Contacts between a minibinder and a FAS1-like dehydratase domain

The target is a FAS1-like dehydratase domain-containing protein, possibly represented here by a single domain. Its site combines a helical surface, bearing aromatic, aliphatic and charged side chains, with the edge of a β-strand. All structures and changes in binding described here are computed, and none has been measured.

Target sequence: MEVQQLNGQELPTGEISVERWKAFLWADATRNDEDAYRYEERAAELGEDGQLVPPTLCQHVAFEATGGIEATLGQVSDDWKSGAALGQLRVEFHAPMHVDEPYRVTGEIANIEQKDGSQGKLTIITYAYEVTTTDDEPVYDLEADLILMDT

The starting design, a 90-residue minibinder: GTVREERTYVISIPVPKKLLPKAQLLGEDVFLGDMLESIAFDDDGNLRDPDEMRELRSSLSDEELAAYAADGDYAVVRQVQDISLPVPEN

The two are predicted to dock like this:
């Protein structure tokens, strides 16, 4: 009952941009060989006005812009540090992100599911984020599953 | 019409073991904030040239990167990302 009352609860809205070095080093660290994530000259060859941000940075952008995961989990659990894990991320992009461009992020608790497991109760919380330009044009939607284990 | 490309990424993130409970949730933020930032900026706080960043990063194994950013032990946290991208109409 009390946990289900958190469905639809909004996270703080935020604004964020991705610095050039983050896109560069993330692409390099994840062995992405598309140099549009490293150099704006390559991005221009692909028709992009500015260096691109790797889509695999989607979680960083959404979580950091909306108060970070600590604030997010603090809403649902007092002891998340002892028994929480990140589950699956599901992302639908509508447009690419560019380095140094501001983006607006909103988020909410979209679903809460509780199950009995062999190690105790599991609570699976799905956070849903919407990322847009500052002109409200869609960029991507992200769902992130966070798993709380009863310890 | 609307054509989309579906990709599944498995991202392996080396993190210091002492940060592991946080890193199971925030692997990207630990990696970017606690590990990669030291490669991006020199000791005076200036942003390195991009080619210098790449050379420095390529000179380190994942183990050395974790040790470079933190004191010793590291672990690998894996994330699975299912990403749907629009494909430009031909």
């Amino acid at each position: 009952m009390e946990v289900q009352q958190l469905n639809g609860q909004e996270l703080p809205t935020g604004e964020i941009s991705v610095e050039r070095w983050k896109a560069f080093l993330w692409a390099d660290a994840t062995r992405n060989d598309e140099d549009a994530y490293r150099y704006e000259e390559r991005a221009a060859e692909l028709g992009e006005d500015g260096q691109l941000v790797p889509p695999t940075l989607c979680q960083h952008v959404a979580f950091e812009a909306t108060g970070g995961i600590e604030a997010t989990l603090g809403q649902v659990s007092d002891d998340w540090k002892s028994g929480a894990a990140l589950g699956q991320l599901r992302v639908e992009f509508h447009a690419p992100m560019h380095v140094d461009e501001p983006y607006r992020v909103t988020g909410e608790i979209a679903n809460i599911e509780q199950k009995d497991g062999s190690q105790g109760k599991l609570t699976i919380i799905t956070y849903a984020y919407e990322v847009t330009t500052t002109d409200d044009e869609p960029v991507y939607d992200l769902e992130a599953d966070l798993i709380l284990m009863d310890t | 019409g609307t054509v989309r490309e579906e990709r599944t990424y498995v991202i392996s993130i080396p993190v210091p073991k002492k940060l592991l409970p946080k890193a199971q949730l925030l692997g990207e933020d630990v990696f970017l904030g606690d590990m990669l930032e030291s490669i991006a900026f020199d000791d005076d706080g200036n942003l390195r040239d991009p080619d210098e960043m790449r050379e420095l990063r390529s000179s380190l194994s994942d183990e050395e990167l974790a040790a470079y950013a933190a004191d010793g032990d590291y672990a690998v946290v894996r994330q699975v990302q299912d990403i749907s991208l629009p494909v430009p109409e031909n």

The binder's first three helices lie against target residues including Trp21, Phe24, Trp26 and Trp80, while its second strand pairs with the target's Leu89, Val91 and Phe93. Each variant is made from the current lead, initially this design, and compared with it.

The first variant has aspartate in place of Ala40 and phenylalanine in place of Leu85, and is predicted to bind more weakly. In the lead, Ala40 rests on the target's Trp21 and Leu85 on its Phe93. The variant cannot be placed with confidence. A charge against one ring or extra bulk against the other could be responsible.

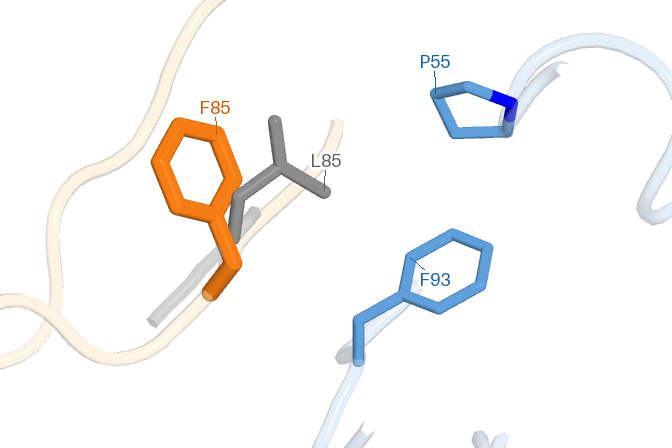
Phenylalanine in place of Leu85 near the target's Pro55 and Phe93, with the old side chain gray, the new one orange and target residues blue. Each close-up shows one of several predicted models, with close polar atoms joined by dashes; some don't hold up in repeat predictions, and the text doesn't count them.

With lysine in place of Arg4 and isoleucine in place of Pro86, computed binding goes down. Arg4 forms a salt bridge with the target's Glu92 and a hydrogen bond to its Phe93 backbone, while Pro86 lies against target Phe93 and His94. No reliable pose emerges. Lysine's shorter reach or the loss of proline's rigidity may loosen this end of the strand pairing.

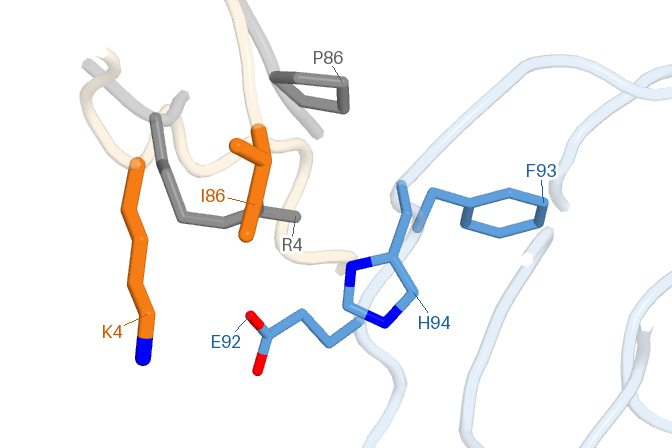
Isoleucine in place of Pro86 and lysine in place of Arg4, with the target's Glu92, Phe93 and His94.

Methionine in place of Leu26, together with alanine in place of Gly33, is predicted to be advantageous. Leu26 packs against the target's Ile69, whereas methionine only grazes it and nearby Gln59 and Phe63. Alanine meets target Trp26 and His60, where glycine has no lasting contact, and binder Val30 gains packing too. An added methyl group could both fill space and steady the helix, though neither edit is tested alone. Both enter the current lead.

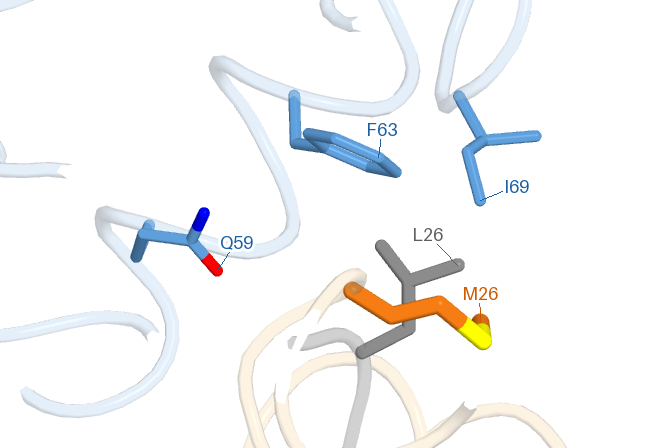
Methionine in place of Leu26, with the target's Gln59, Phe63 and Ile69.

Glutamate in place of Leu25 is predicted to be severely damaging. The leucine sits in a nonpolar patch formed by the target's Leu73, Trp80 and Ala84. Burying a carboxylate there would strip it of water without supplying a partner, which may explain why the model finds no convincing arrangement.

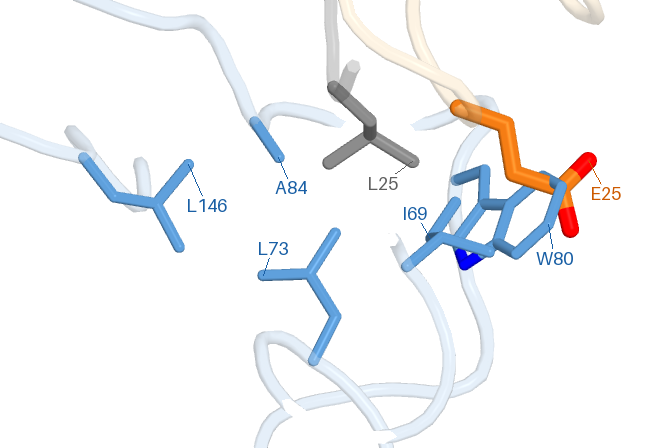
Glutamate in place of Leu25, overlaid on the earlier design's pose, with the target's Ile69, Leu73, Trp80, Ala84 and Leu146.

A variant with isoleucine in place of Ser59 is predicted to bind more tightly. Neither side chain holds a steady contact with the target at this stage. Binder Leu60 and Gln79, however, gain packing against target Ala29 and Leu89 respectively, while binder Val30 loses its contacts. The effect seems indirect, perhaps through a reshaped loop. This variant becomes the current lead.

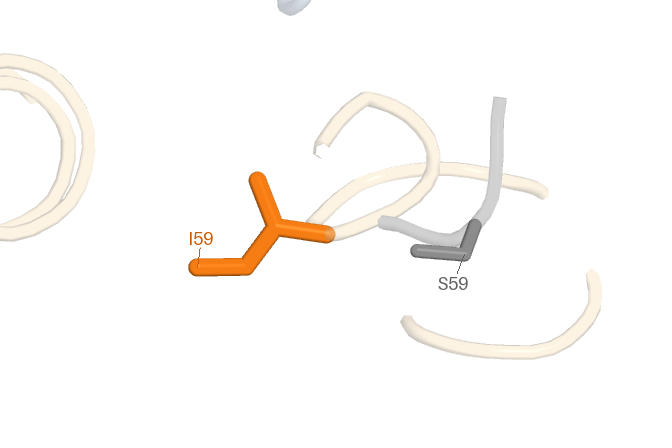
Isoleucine in place of Ser59, with the old binder overlaid on the new pose and no target residue near enough to draw.

Isoleucine in place of Leu60 and proline in place of Asp82 are together predicted to destabilize the complex greatly. Leu60 touches the target's Ala29 and bonds through its backbone to target Arg31. Asp82 hydrogen-bonds to target Gln88 and pairs its backbone with Leu89 and Val91. Proline lacks the amide hydrogen such pairing uses, making it a plausible culprit, but the pose is uncertain and the edits are not separated.

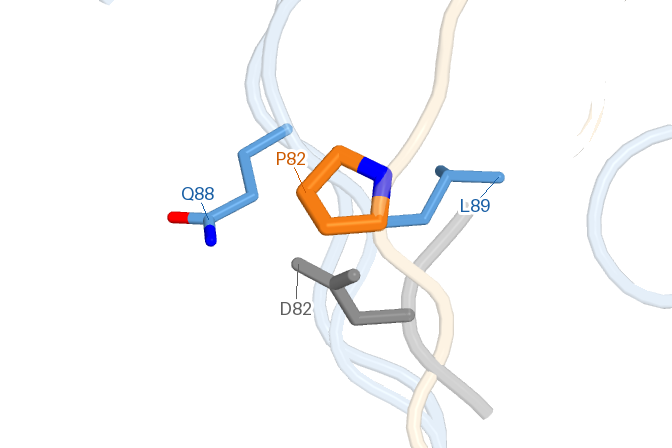
Proline in place of Asp82, with the target's Gln88 and Leu89.

Lysine in place of Arg4, now with aspartate in place of Gln81, sends computed binding sharply down. In the lead, Arg4 contacts the target's Glu92 and Phe93, and Gln81 fits against its Thr56 and Leu89, hydrogen-bonding to the Thr56 backbone. Aspartate is shorter and cannot donate a side-chain hydrogen bond. With no dependable pose, its share of the loss remains unknown.

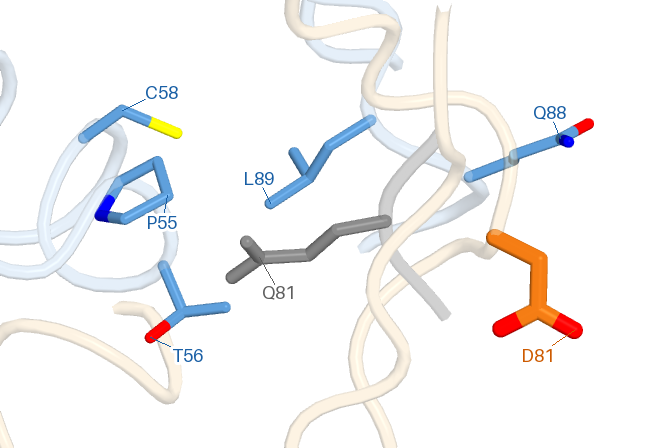
Aspartate in place of Gln81, overlaid on the earlier design's pose, with the target's Pro55, Thr56, Cys58, Gln88 and Leu89.

Threonine in place of Asp82 makes the design far less likely to bind, by the model. Yet threonine keeps the bonds to the target's Gln88, Leu89 and Val91. Elsewhere, binder Leu36 loses touch with target Ala29, and binder Pro86 with target His94. These modest changes do not explain so large a drop.

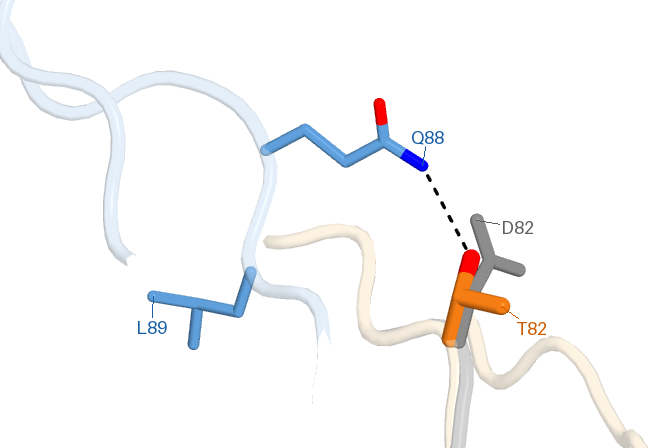
Threonine in place of Asp82, with the target's Gln88 and Leu89.

The variant with leucine in place of Gln24 and methionine in place of Gln81 is predicted to bind much more weakly. Gln24 only brushes the target's Ala84, Ala85 and Leu146, while Gln81 bonds to its Thr56 backbone. Both edits exchange an amide for a nonpolar group, and the resulting complex is too uncertain to show which matters.

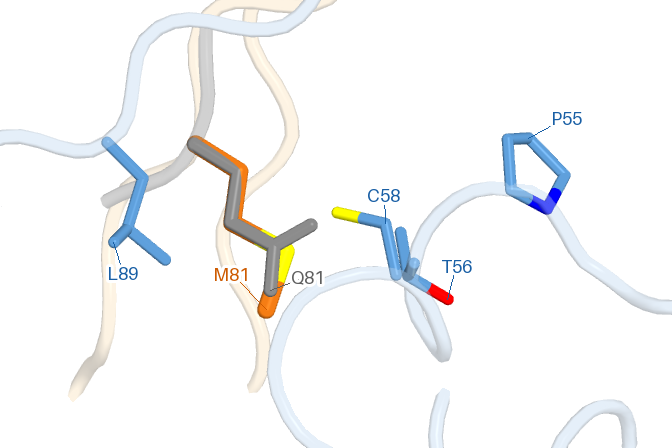
Methionine in place of Gln81, with the target's Pro55, Thr56, Cys58 and Leu89.

On its own, methionine in place of Gln81 is predicted to be highly damaging. It still packs against the target's Thr56 and Leu89, but the hydrogen bond to the Thr56 backbone disappears, as does some packing by binder Ile39 and Ile83. Since the two side chains are similar in length, this suggests that the position needs glutamine's polar tip as well as its shape.

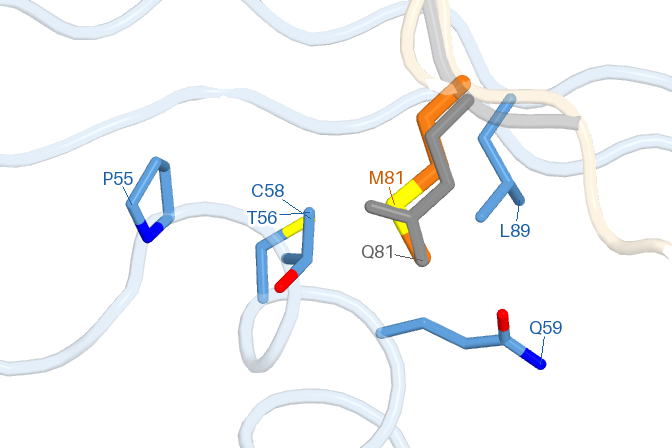
Methionine in place of Gln81, with the target's Pro55, Thr56, Cys58, Gln59 and Leu89.

Computed binding falls steeply with methionine in place of Leu36 and leucine in place of Ile83. Leu36 nestles among the target's Leu25, Trp26 and Ala29, and Ile83 among its Pro55, Thr56, Val91 and Phe93. The model gives no trustworthy pose. Both edits remain hydrophobic, so at least one of these positions appears sensitive to exact shape.

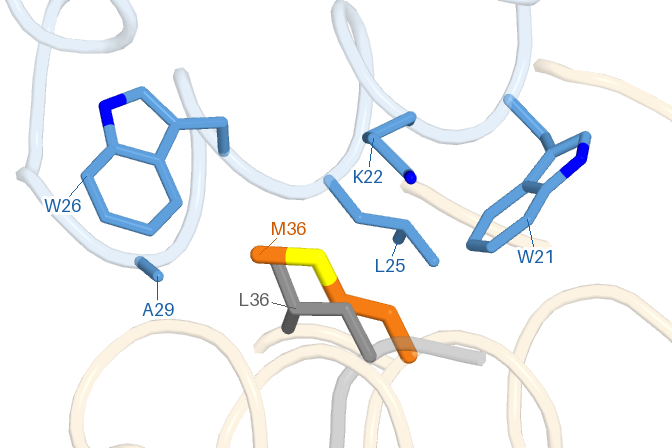
Methionine in place of Leu36, with the target's Trp21, Lys22, Leu25, Trp26 and Ala29.

Glutamine in place of Met26 and glutamate in place of Pro50 are predicted to stabilize the complex. Position 26 trades packing on the target's Ile69 for a hydrogen bond to its Glu70. Position 50 leaves target Phe24, forms a salt bridge with Arg20 and leans on Tyr39. Binder Val80 also gains contact with target Gln88. Both new side chains find complementary polar partners, so either or both may contribute. The pair is carried into the current lead.

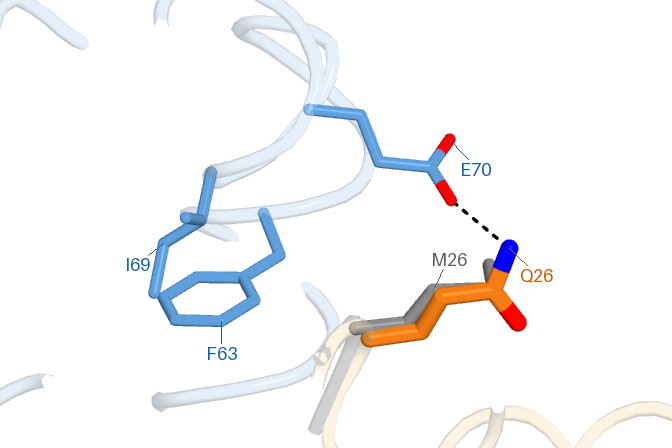
Glutamine in place of Met26, with the target's Phe63, Ile69 and Glu70.

Leucine in place of Gln24, this time alone, is predicted to weaken binding greatly. Like glutamine, it merely skims the target near Ala84 and Ala85. Hydrogen bonds vanish elsewhere, from binder Gln26 to target Glu70 and from binder Gln79 to target Gln59. Gln24 may help position its helix, though its own contacts offer little explanation.

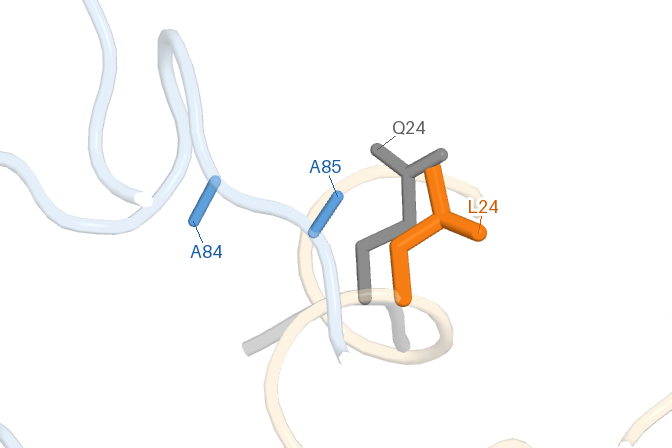
Leucine in place of Gln24, with the target's Ala84 and Ala85.

Threonine in place of Asp82, repeated in the current lead, again lowers computed binding sharply. Here the bonds to the target's Gln88, Leu89 and Val91 give way to glancing contact, and binder Val80 also loses its backbone bond to Leu89. The strand pairing seems to loosen, although the earlier threonine variant fares poorly even with those bonds at position 82 intact.

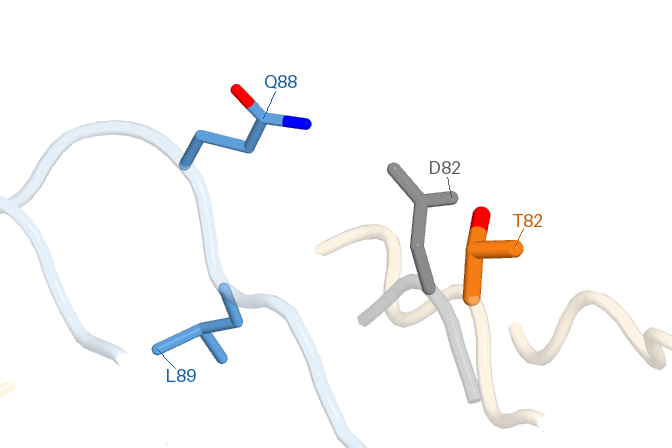
Threonine in place of Asp82 in the later lead, with the target's Gln88 and Leu89.

With serine in place of Leu60 and isoleucine in place of Val80, the design is less likely to bind, by the model. Serine still touches the target's Ala29, but the backbone bond to its Arg31 is gone. Isoleucine loses valine's packing on target Gln88 and backbone bond to Leu89, and binder Gln26 releases target Glu70. New packing elsewhere apparently fails to offset the missing hydrogen bonds.

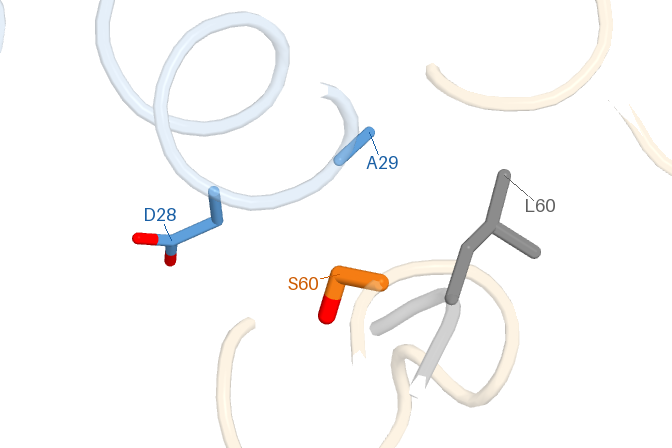
Serine in place of Leu60, with the target's Asp28 and Ala29.

Isoleucine in place of Leu36, combined with alanine in place of Asp82, is predicted to bind more weakly. Isoleucine keeps the target's Leu25 and Trp26 but shifts from Ala29 toward Trp21 and Lys22. Alanine retains the backbone bond to target Val91 while losing the bonds to Gln88 and Leu89. Poorer strand pairing is a possible cause, though the helix edit may share the blame.

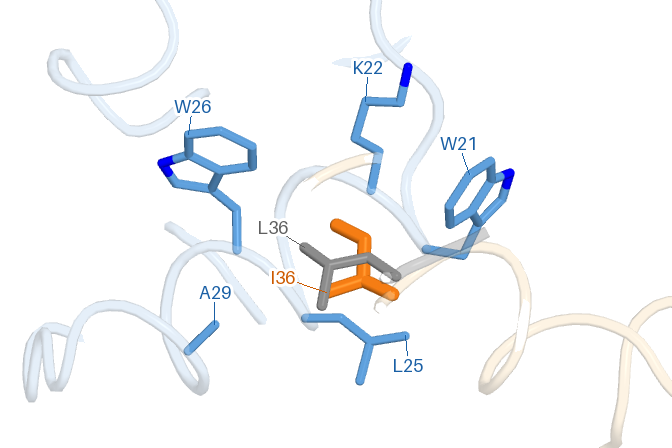
Isoleucine in place of Leu36, with the target's Trp21, Lys22, Leu25, Trp26 and Ala29.

Proline in place of Ser58 is predicted to destabilize the complex. Serine makes only faint contact with the target's Asp28, and proline makes none that persists. Binder Glu50 slips off target Tyr39, while binder Arg54 gains target Phe24. Proline may constrain the loop unfavorably, but the contacts do not settle the matter.

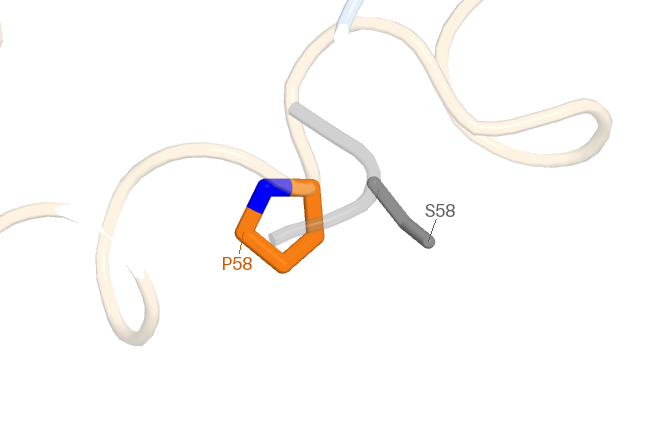
Proline in place of Ser58, with the old binder overlaid on the new pose and no target residue near enough to draw.

The best design overall has glutamine in place of Leu26, alanine in place of Gly33, glutamate in place of Pro50 and isoleucine in place of Ser59. It is predicted to bind much more tightly than the starting design, with a confidently modelled interface.

Final sequence: GTVREERTYVISIPVPKKLLPKAQLQGEDVFLADMLESIAFDDDGNLRDEDEMRELRSILSDEELAAYAADGDYAVVRQVQDISLPVPEN

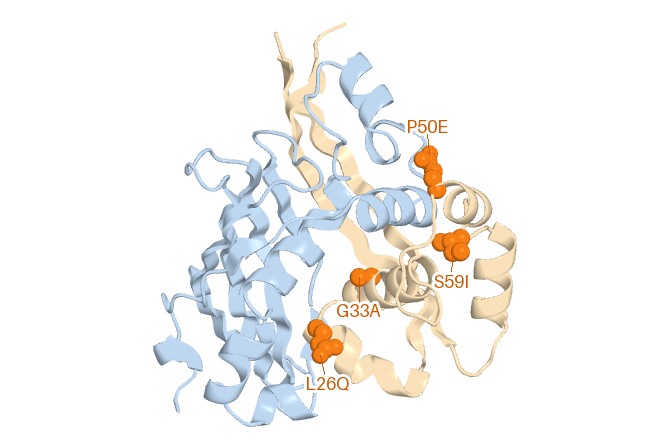
The whole final complex, with the target pale blue, the binder pale orange and the side chains that differ from the start as orange spheres.

For this target, the predictions favor a binder strand, from Val80 to Pro86, that pairs with the target's edge strand. Within it they favor glutamine at 81 to bond with the target's Thr56 backbone, aspartate at 82 beside target Gln88, and nonpolar side chains at 83 and 85 against target Phe93. On the binder's helices, they favor leucine at 25 against target Trp80 and nonpolar packing at 36 and 40 on the surface around target Trp21 and Trp26. Polar partners suit the rim, with binder Gln26 meeting target Glu70 and binder Glu50 meeting target Arg20, although these are tested only together. In the binder's loop, isoleucine is preferred to serine at 59.

The predictions argue against a charge at binder position 25, methionine at 81, threonine at 82, leucine at 24 and proline at 58. Evidence from paired edits also counsels caution over lysine at 4, proline or alanine at 82, and reshaping the side chains at 36, 60, 80 and 83.